Target, the bacterial addiction module antidote protein of the HigA family: MVKNGMRPVHPGEILLEEFMKASAPPINANTLAKALEVPANRITAIIKGQRGITGDTAVRLAAFFNTTAEFWMNLQNAYDLCLAQRALPEKIRKHIEEKRGLLVSA

Starting minibinder, 86 residues long: SMTLEETLKELVKAQKRAGFKAKIAESGGKYYLDLISFDGGYPIRLYILKEILELPFEEQKNILIQAAVQEYLEKAREKWDKEENQ

Folding the sequences together gives this model.
Amino acid sequence: MVKNGMRPVHPGEILLEEFMKASAPPINANTLAKALEVPANRITAIIKGQRGITGDTAVRLAAFFNTTAEFWMNLQNAYDLCLAQRALPEKIRKHIEEKRGLLVSA
Amino acid sequence: SMTLEETLKELVKAQKRAGFKAKIAESGGKYYLDLISFDGGYPIRLYILKEILELPFEEQKNILIQAAVQEYLEKAREKWDKEENQ
């Protein structure tokens, strides 16, 4: 059966569900923000899906959770591309393709 | 130019940099990347298609990292869907 596996996953969902909640003891947003030396509203906005993970946040998360920064940036990239690909109307995509090569020739 | 052994070793390094524990597995003359996420919960096996190995290395690397990320996200969604239904 084909699942609805195309749903975009914001990197904040991974942070909340697989790292913060999975810690022993679980880590709330205020505690994580203090550990990362960032404002608490940065973490709450990320886990609510209202703010993306920047390189600065990725480096801090990597240091704290012993991941790579690239892990977080790859999650953000996957989310951004998923949304952009879903949002691009077919008509617009075809119009852009009709212009293929014109800028190189100029 | 890189040998196959050197290529596989460099692919493992790239997966580790991308945030996975990684090793090569060989079975039946086929090569796989066996990955585990940093959280330790999601084993992932990527079949390394022969056609992928014929591409320039940077392209091999990017394809397999993107596949790893997509598999990780799929397993996470499946886990959350099960928990939501309990």
């Amino acid at each position: 059966m084909v699942k609805n596996g195309m749903r975009p996953v914001h990197p904040g969902e991974i942070l909340l569900e697989e790292f913060m909640k999975a810690s022993a003891p679980p880590i709330n947003a205020n505690t994580l923000a203090k550990a990362l030396e960032v404002p608490a509203n940065r973490i709450t906005a990320i886990i609510k899906g209202q703010r993306g993970i920047t390189g600065d946040t990725a480096v801090r998360l990597a240091a704290f959770f012993n991941t790579t920064a690239e892990f977080w940036m790859n999650l953000q990239n996957a989310y951004d591309l998923c949304l952009a690909q879903r949002a691009l109307p077919e008509k617009i995509r075809k119009h852009i393709e009709e212009k293929r090569g014109l800028l190189v020739s100029a | 130019s890189m040998t196959l052994e050197e290529t596989l070793k460099e692919l493992v390094k790239a997966q580790k940099r991308a945030g996975f524990k990684a090793k090569i597995a060989e079975s039946g003359g086929k090569y796989y990347l066996d990955l585990i996420s940093f959280d330790g919960g999601y084993p992932i096996r990527l079949y390394i298609l022969k056609e992928i190995l014929e591409l320039p290395f940077e392209e091999q690397k990017n394809i397999l990292i993107q596949a790893a990320v997509q598999e990780y996200l799929e397993k996470a969604r499946e886990k959350w869907d099960k928990e939501e239904n309990q």

The target site combines hydrophobic residues, including Val9, Ile14, Phe19, Phe71 and Leu75, with the acidic Glu13, Glu17 and Glu18 and a loop bearing Thr67 and Thr68. The binder meets it mainly through helix 3 and nearby loops. All structures and outcomes here are computed, and none comes from an experiment. Each trial mutates the binder's parent sequence, meaning the best design so far.

## Position 65

What does serine in place of Ile65 do? The variant scores below the parent sequence and is set aside. On helix 3, Ile65 only grazes target Asn74, and serine makes no lasting contact. So small a contact explains little; serine may instead support the helix less well.

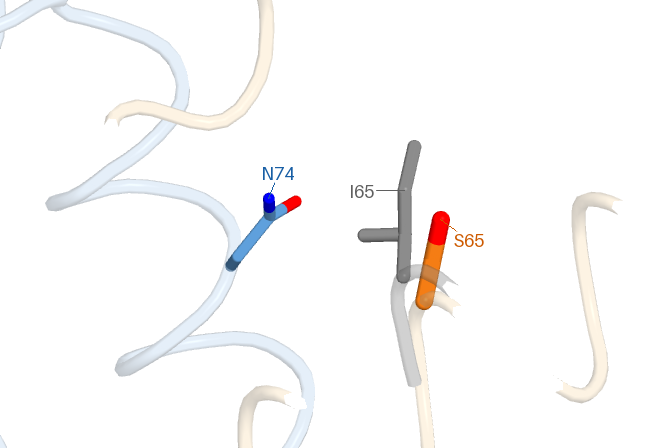
Serine (orange) in place of binder Ile65 (gray), with target Asn74 (blue). The close-ups each come from a single predicted structure, whose polar contacts are dashed; some don't hold up in repeat predictions, and the text doesn't count them.

## Position 69

How does alanine in place of Val69 fare? By the model, this variant is far less likely to bind, so valine stays. Val69, on helix 3, lightly touches target Asn74, Leu75 and Ala78, whereas alanine yields no reliable bound arrangement. Valine may fill space that a lone methyl group cannot.

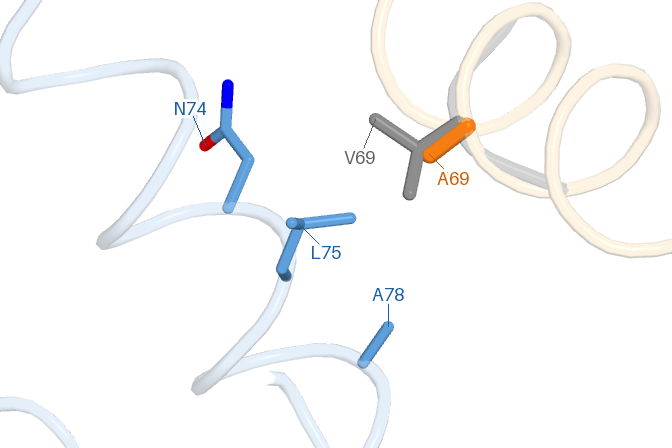
Alanine in place of Val69, overlaid on the parent pose, with target Asn74, Leu75 and Ala78.

## Position 41

What follows from alanine in place of Gly41? The predicted effect is positive, and Ala41 enters the parent sequence. Neither residue keeps a contact with the target, so the interface offers no explanation. Alanine might restrain this flexible binder loop.

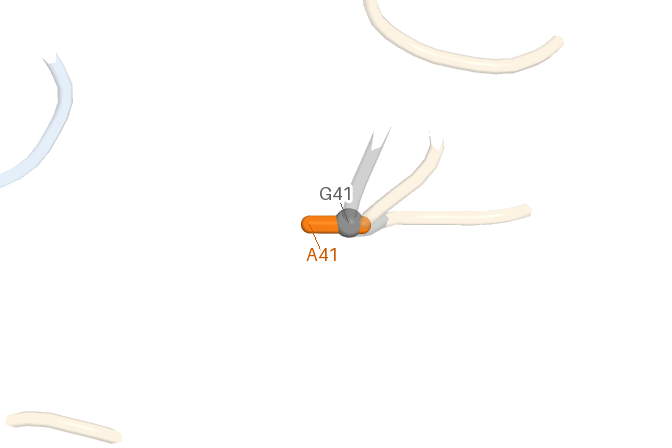
Alanine in place of Gly41, with no target residue near enough to draw.

## Positions 17 and 72

What happens with tryptophan in place of Arg17 and phenylalanine in place of Tyr72? The pair is computed to be strongly unfavorable and is dropped. The binder sits differently. On helix 1, position 17 trades a backbone hydrogen bond with target Thr68 for one with target Asn66. On helix 3, position 72 keeps target Ile14 and Phe71 but exchanges Leu75 for Glu18 and Phe19. Neither mutation can be blamed alone.

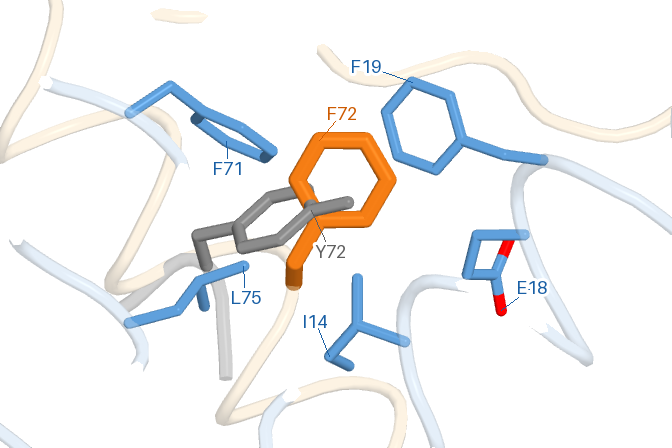
Phenylalanine in place of Tyr72, with target Ile14, Glu18, Phe19, Phe71 and Leu75.

## Positions 72 and 80

What about glycine in place of Tyr72 with phenylalanine in place of Trp80? This variant scores far below the parent sequence, which stands. Tyr72 rests against target Ile14, Phe71 and Leu75. Further along helix 3, Trp80 covers target Val9, Glu13, Ile14 and Glu17 and hydrogen-bonds to Glu18. The variant cannot be placed with confidence, plausibly because one ring is gone and the other is smaller and has no hydrogen-bond donor.

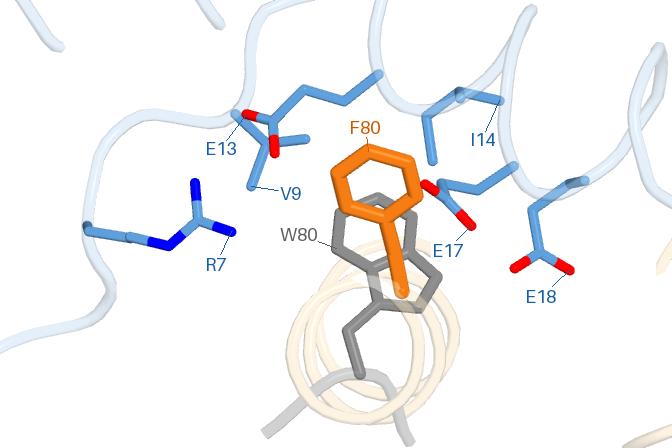
Phenylalanine in place of Trp80, overlaid on the parent pose, with target Val9, Glu13, Ile14, Glu17 and Glu18.

## Position 72

How does asparagine in place of Tyr72 compare? It is predicted to be highly deleterious, and tyrosine remains. No dependable complex emerges. A short polar side chain is probably a poor match for target Ile14, Phe71 and Leu75, which the aromatic ring covered.

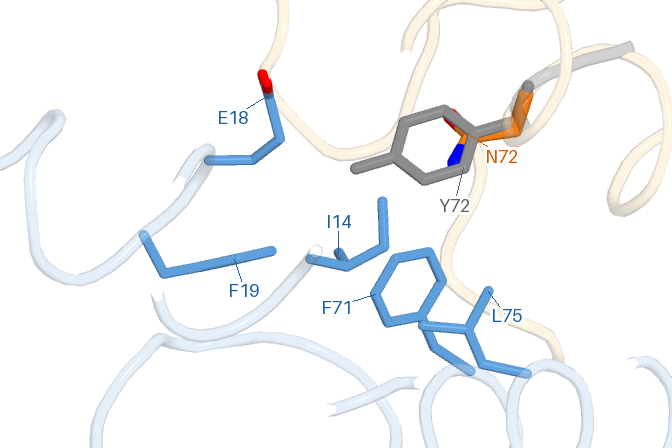
Asparagine in place of Tyr72, overlaid on the parent pose, with target Ile14, Phe71 and Leu75.

## Position 19

What does asparagine in place of Gly19 bring? The predicted effect is strongly negative, so glycine is kept. This binder loop residue just brushes target Thr68 and Phe71, and with asparagine the binder's placement becomes uncertain. There may be no room for a side chain, or the loop may need glycine's backbone freedom.

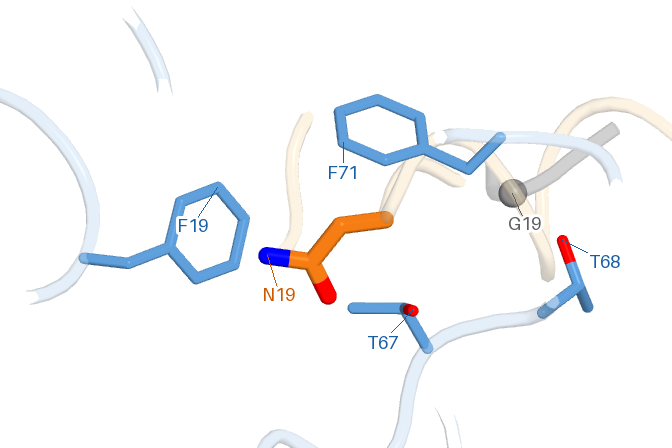
Asparagine in place of binder Gly19, overlaid on the parent pose, with target Phe19, Thr67, Thr68 and Phe71.

## Position 20

What is the effect of tryptophan in place of Phe20? It is computed to be favorable, and Trp20 is carried forward. Phenylalanine in this loop has no stable target contact, while tryptophan just reaches target Phe71. The larger ring may extend the hydrophobic interface, though the contact is slight.

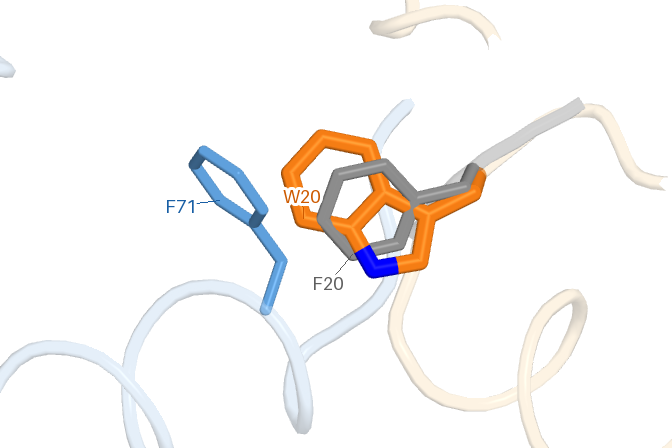
Tryptophan in place of Phe20, with target Phe71.

## Position 20 again

And valine in place of Trp20? The variant scores far below the parent sequence, so tryptophan stays. Where tryptophan skimmed target Phe71, valine gives no convincing complex. Since phenylalanine managed without a steady target contact, a large ring may also support the binder's own loop.

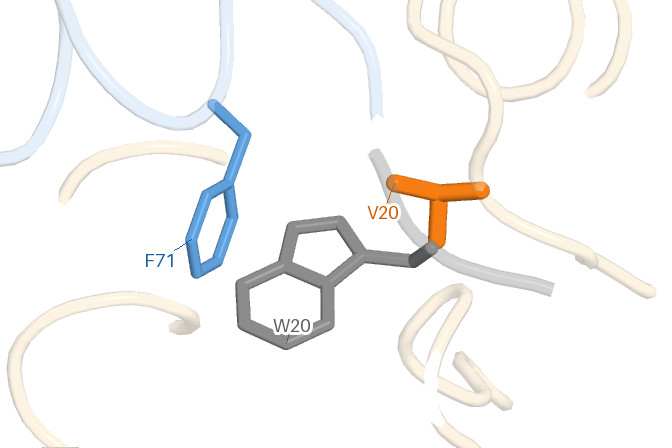
Valine in place of Trp20, overlaid on the parent pose, with target Phe71.

## Position 79

How does histidine in place of Lys79 fare? By the model, the variant is much less likely to bind, and it is discarded. Lys79, on helix 3, forms a salt bridge with target Glu18; with histidine, no trustworthy pose is found. Shorter and mostly uncharged, histidine probably cannot sustain that pairing.

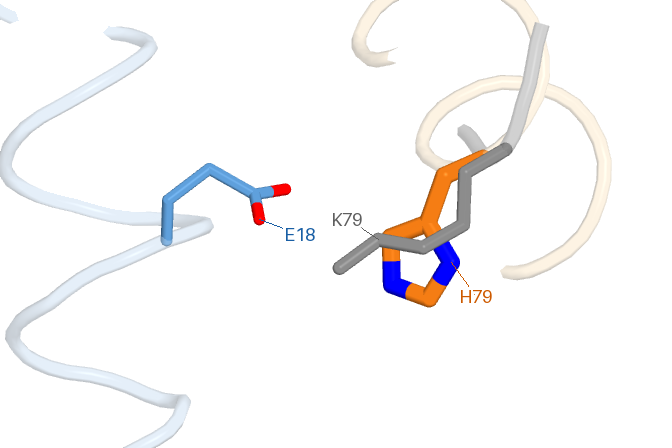
Histidine in place of Lys79, overlaid on the parent pose, with target Glu18.

## Position 79 again

What about arginine in place of Lys79? It is predicted to be neutral, and the parent sequence keeps lysine. Both form the salt bridge with target Glu18, suggesting that either long, positively charged side chain serves.

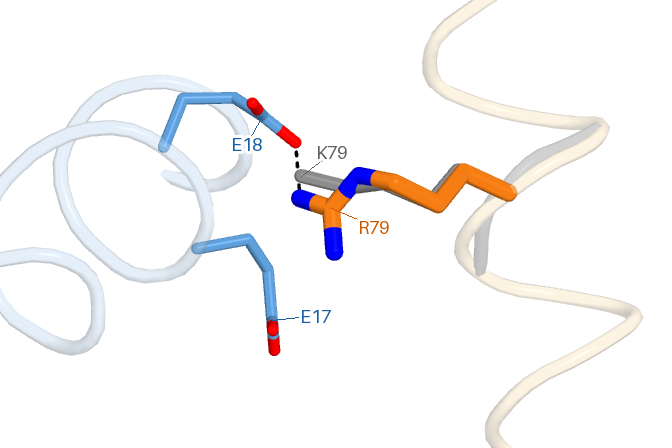
Arginine in place of Lys79, with target Glu17 and Glu18.

## Position 38

What does proline in place of Phe38 do? The variant scores above the parent sequence and replaces it. Phenylalanine in this loop lies against target Phe19 and Thr67, whereas proline meets Thr67 and Phe71. Neighboring binder Asp39 also gains packing against target Glu18 and Phe19. Proline's rigid ring may hold the loop in a better-fitting shape.

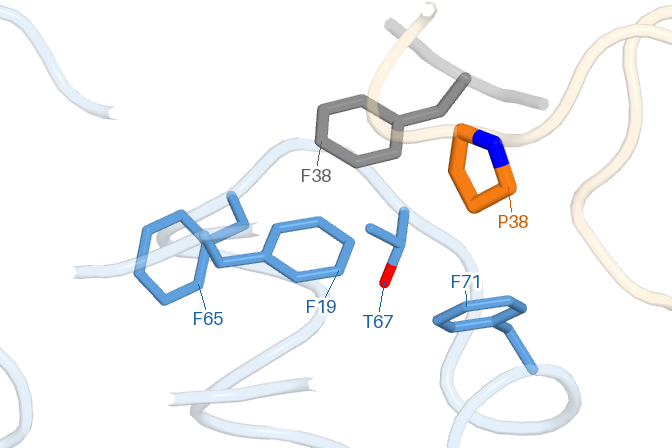
Proline in place of Phe38, with target Phe19, Phe65, Thr67 and Phe71.

## Positions 39 and 77

What comes of methionine in place of Asp39 together with leucine in place of Arg77? The pair is predicted to be beneficial, and both are kept. Asp39 put a negative charge near target Glu18; methionine removes it and contacts target Phe19 and Ala22. On helix 3, leucine gives up arginine's hydrogen bond to the backbone of target Arg7, but nestles against that residue and still meets Met6 and Val9.

Elsewhere, binder Trp20, Pro38 and Leu73 gain packing with target Phe71, Phe19 and Met6, respectively. Less repulsion and more hydrophobic contact could both contribute, but the two mutations' shares cannot be separated.

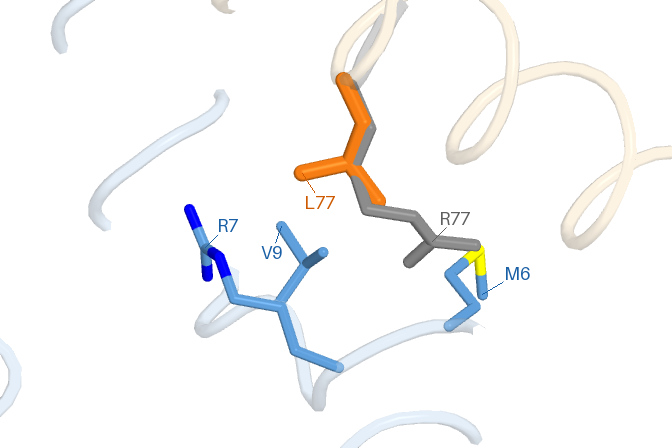
Leucine in place of Arg77, with target Met6, Arg7 and Val9.

## Position 39

How does lysine in place of Met39 compare? It scores about level with the parent sequence, so methionine remains. Both lie against target Phe19 and Ala22. Lysine's long carbon chain seems to substitute for methionine, and it forms no salt bridge with nearby target Glu18.

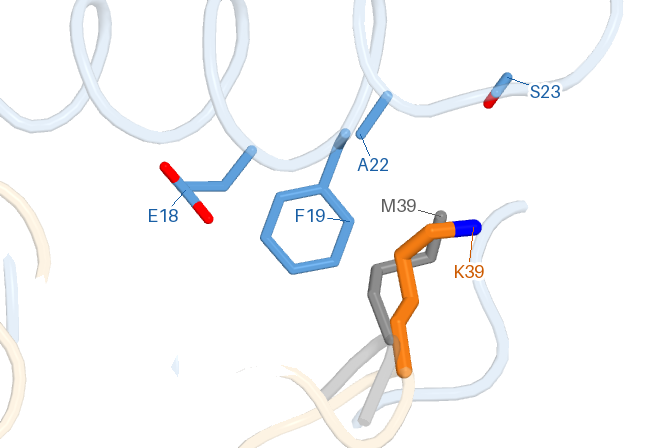
Lysine in place of Met39, with target Glu18, Phe19, Ala22 and Ser23.

## Back to position 79

What happens with isoleucine in place of Lys79? The predicted effect is negative, and lysine is retained. The salt bridge with target Glu18 disappears, and isoleucine finds no lasting contact instead. Taken with histidine and arginine, this points to a preference for positive charge.

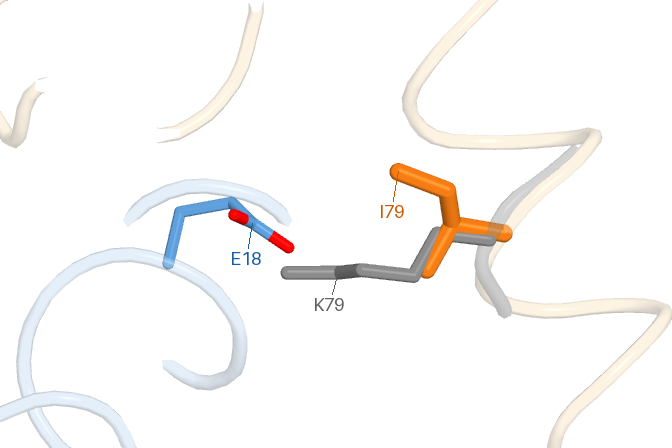
Isoleucine in place of Lys79, with target Glu18.

## Position 17

What does lysine in place of Arg17 do? It is computed to be roughly neutral, and arginine stays. Lysine preserves the backbone hydrogen bond to target Thr68 and adds packing and a salt bridge with target Glu70. These bring no clear predicted gain, perhaps because pairing the charges costs them contact with water.

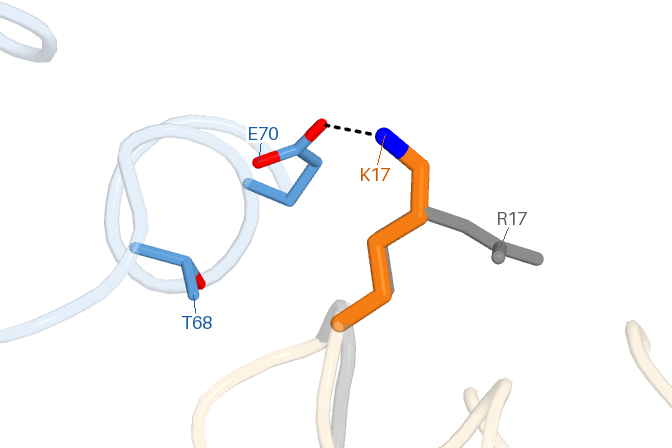
Lysine in place of binder Arg17, with target Thr68 and Glu70.

## The resulting design

The best design overall carries Trp20, Pro38, Met39, Ala41 and Leu77, and by the model it is far more likely to bind than the start.

Its sequence: SMTLEETLKELVKAQKRAGWKAKIAESGGKYYLDLISPMGAYPIRLYILKEILELPFEEQKNILIQAAVQEYLEKALEKWDKEENQ

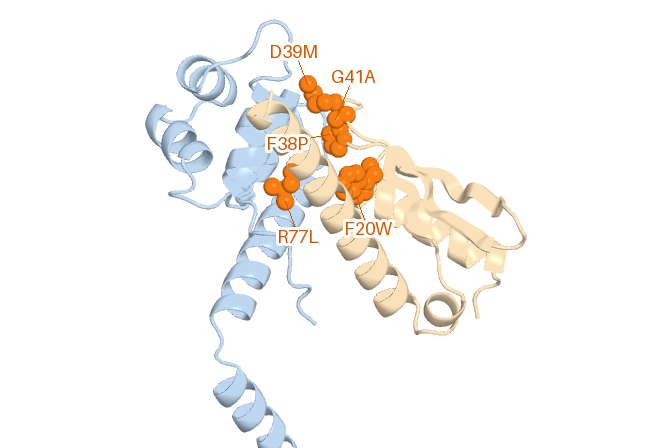
The final complex, with the target pale blue, the binder pale orange and side chains that differ from the start as orange spheres.

The predictions favor a binder whose helix 3 covers the target's hydrophobic surface. Binder Tyr72 supplies an aromatic ring for target Ile14, Phe71 and Leu75, while Leu73 and Leu77 supply aliphatic chains for target Met6 and Val9. Target Glu18 takes hydrogen bonds from binder Tyr42 and Trp80, and a salt bridge from lysine or arginine at position 79.

In the binder's loops, they favor glycine at 19, tryptophan at 20, proline at 38 and alanine at 41, with a long side chain such as methionine or lysine at 39. Arginine or lysine at 17 preserves the backbone hydrogen bond to target Thr68. They argue against small replacements at binder positions 20, 65, 69 and 72, against asparagine at 19, and against losing the positive charge at 79.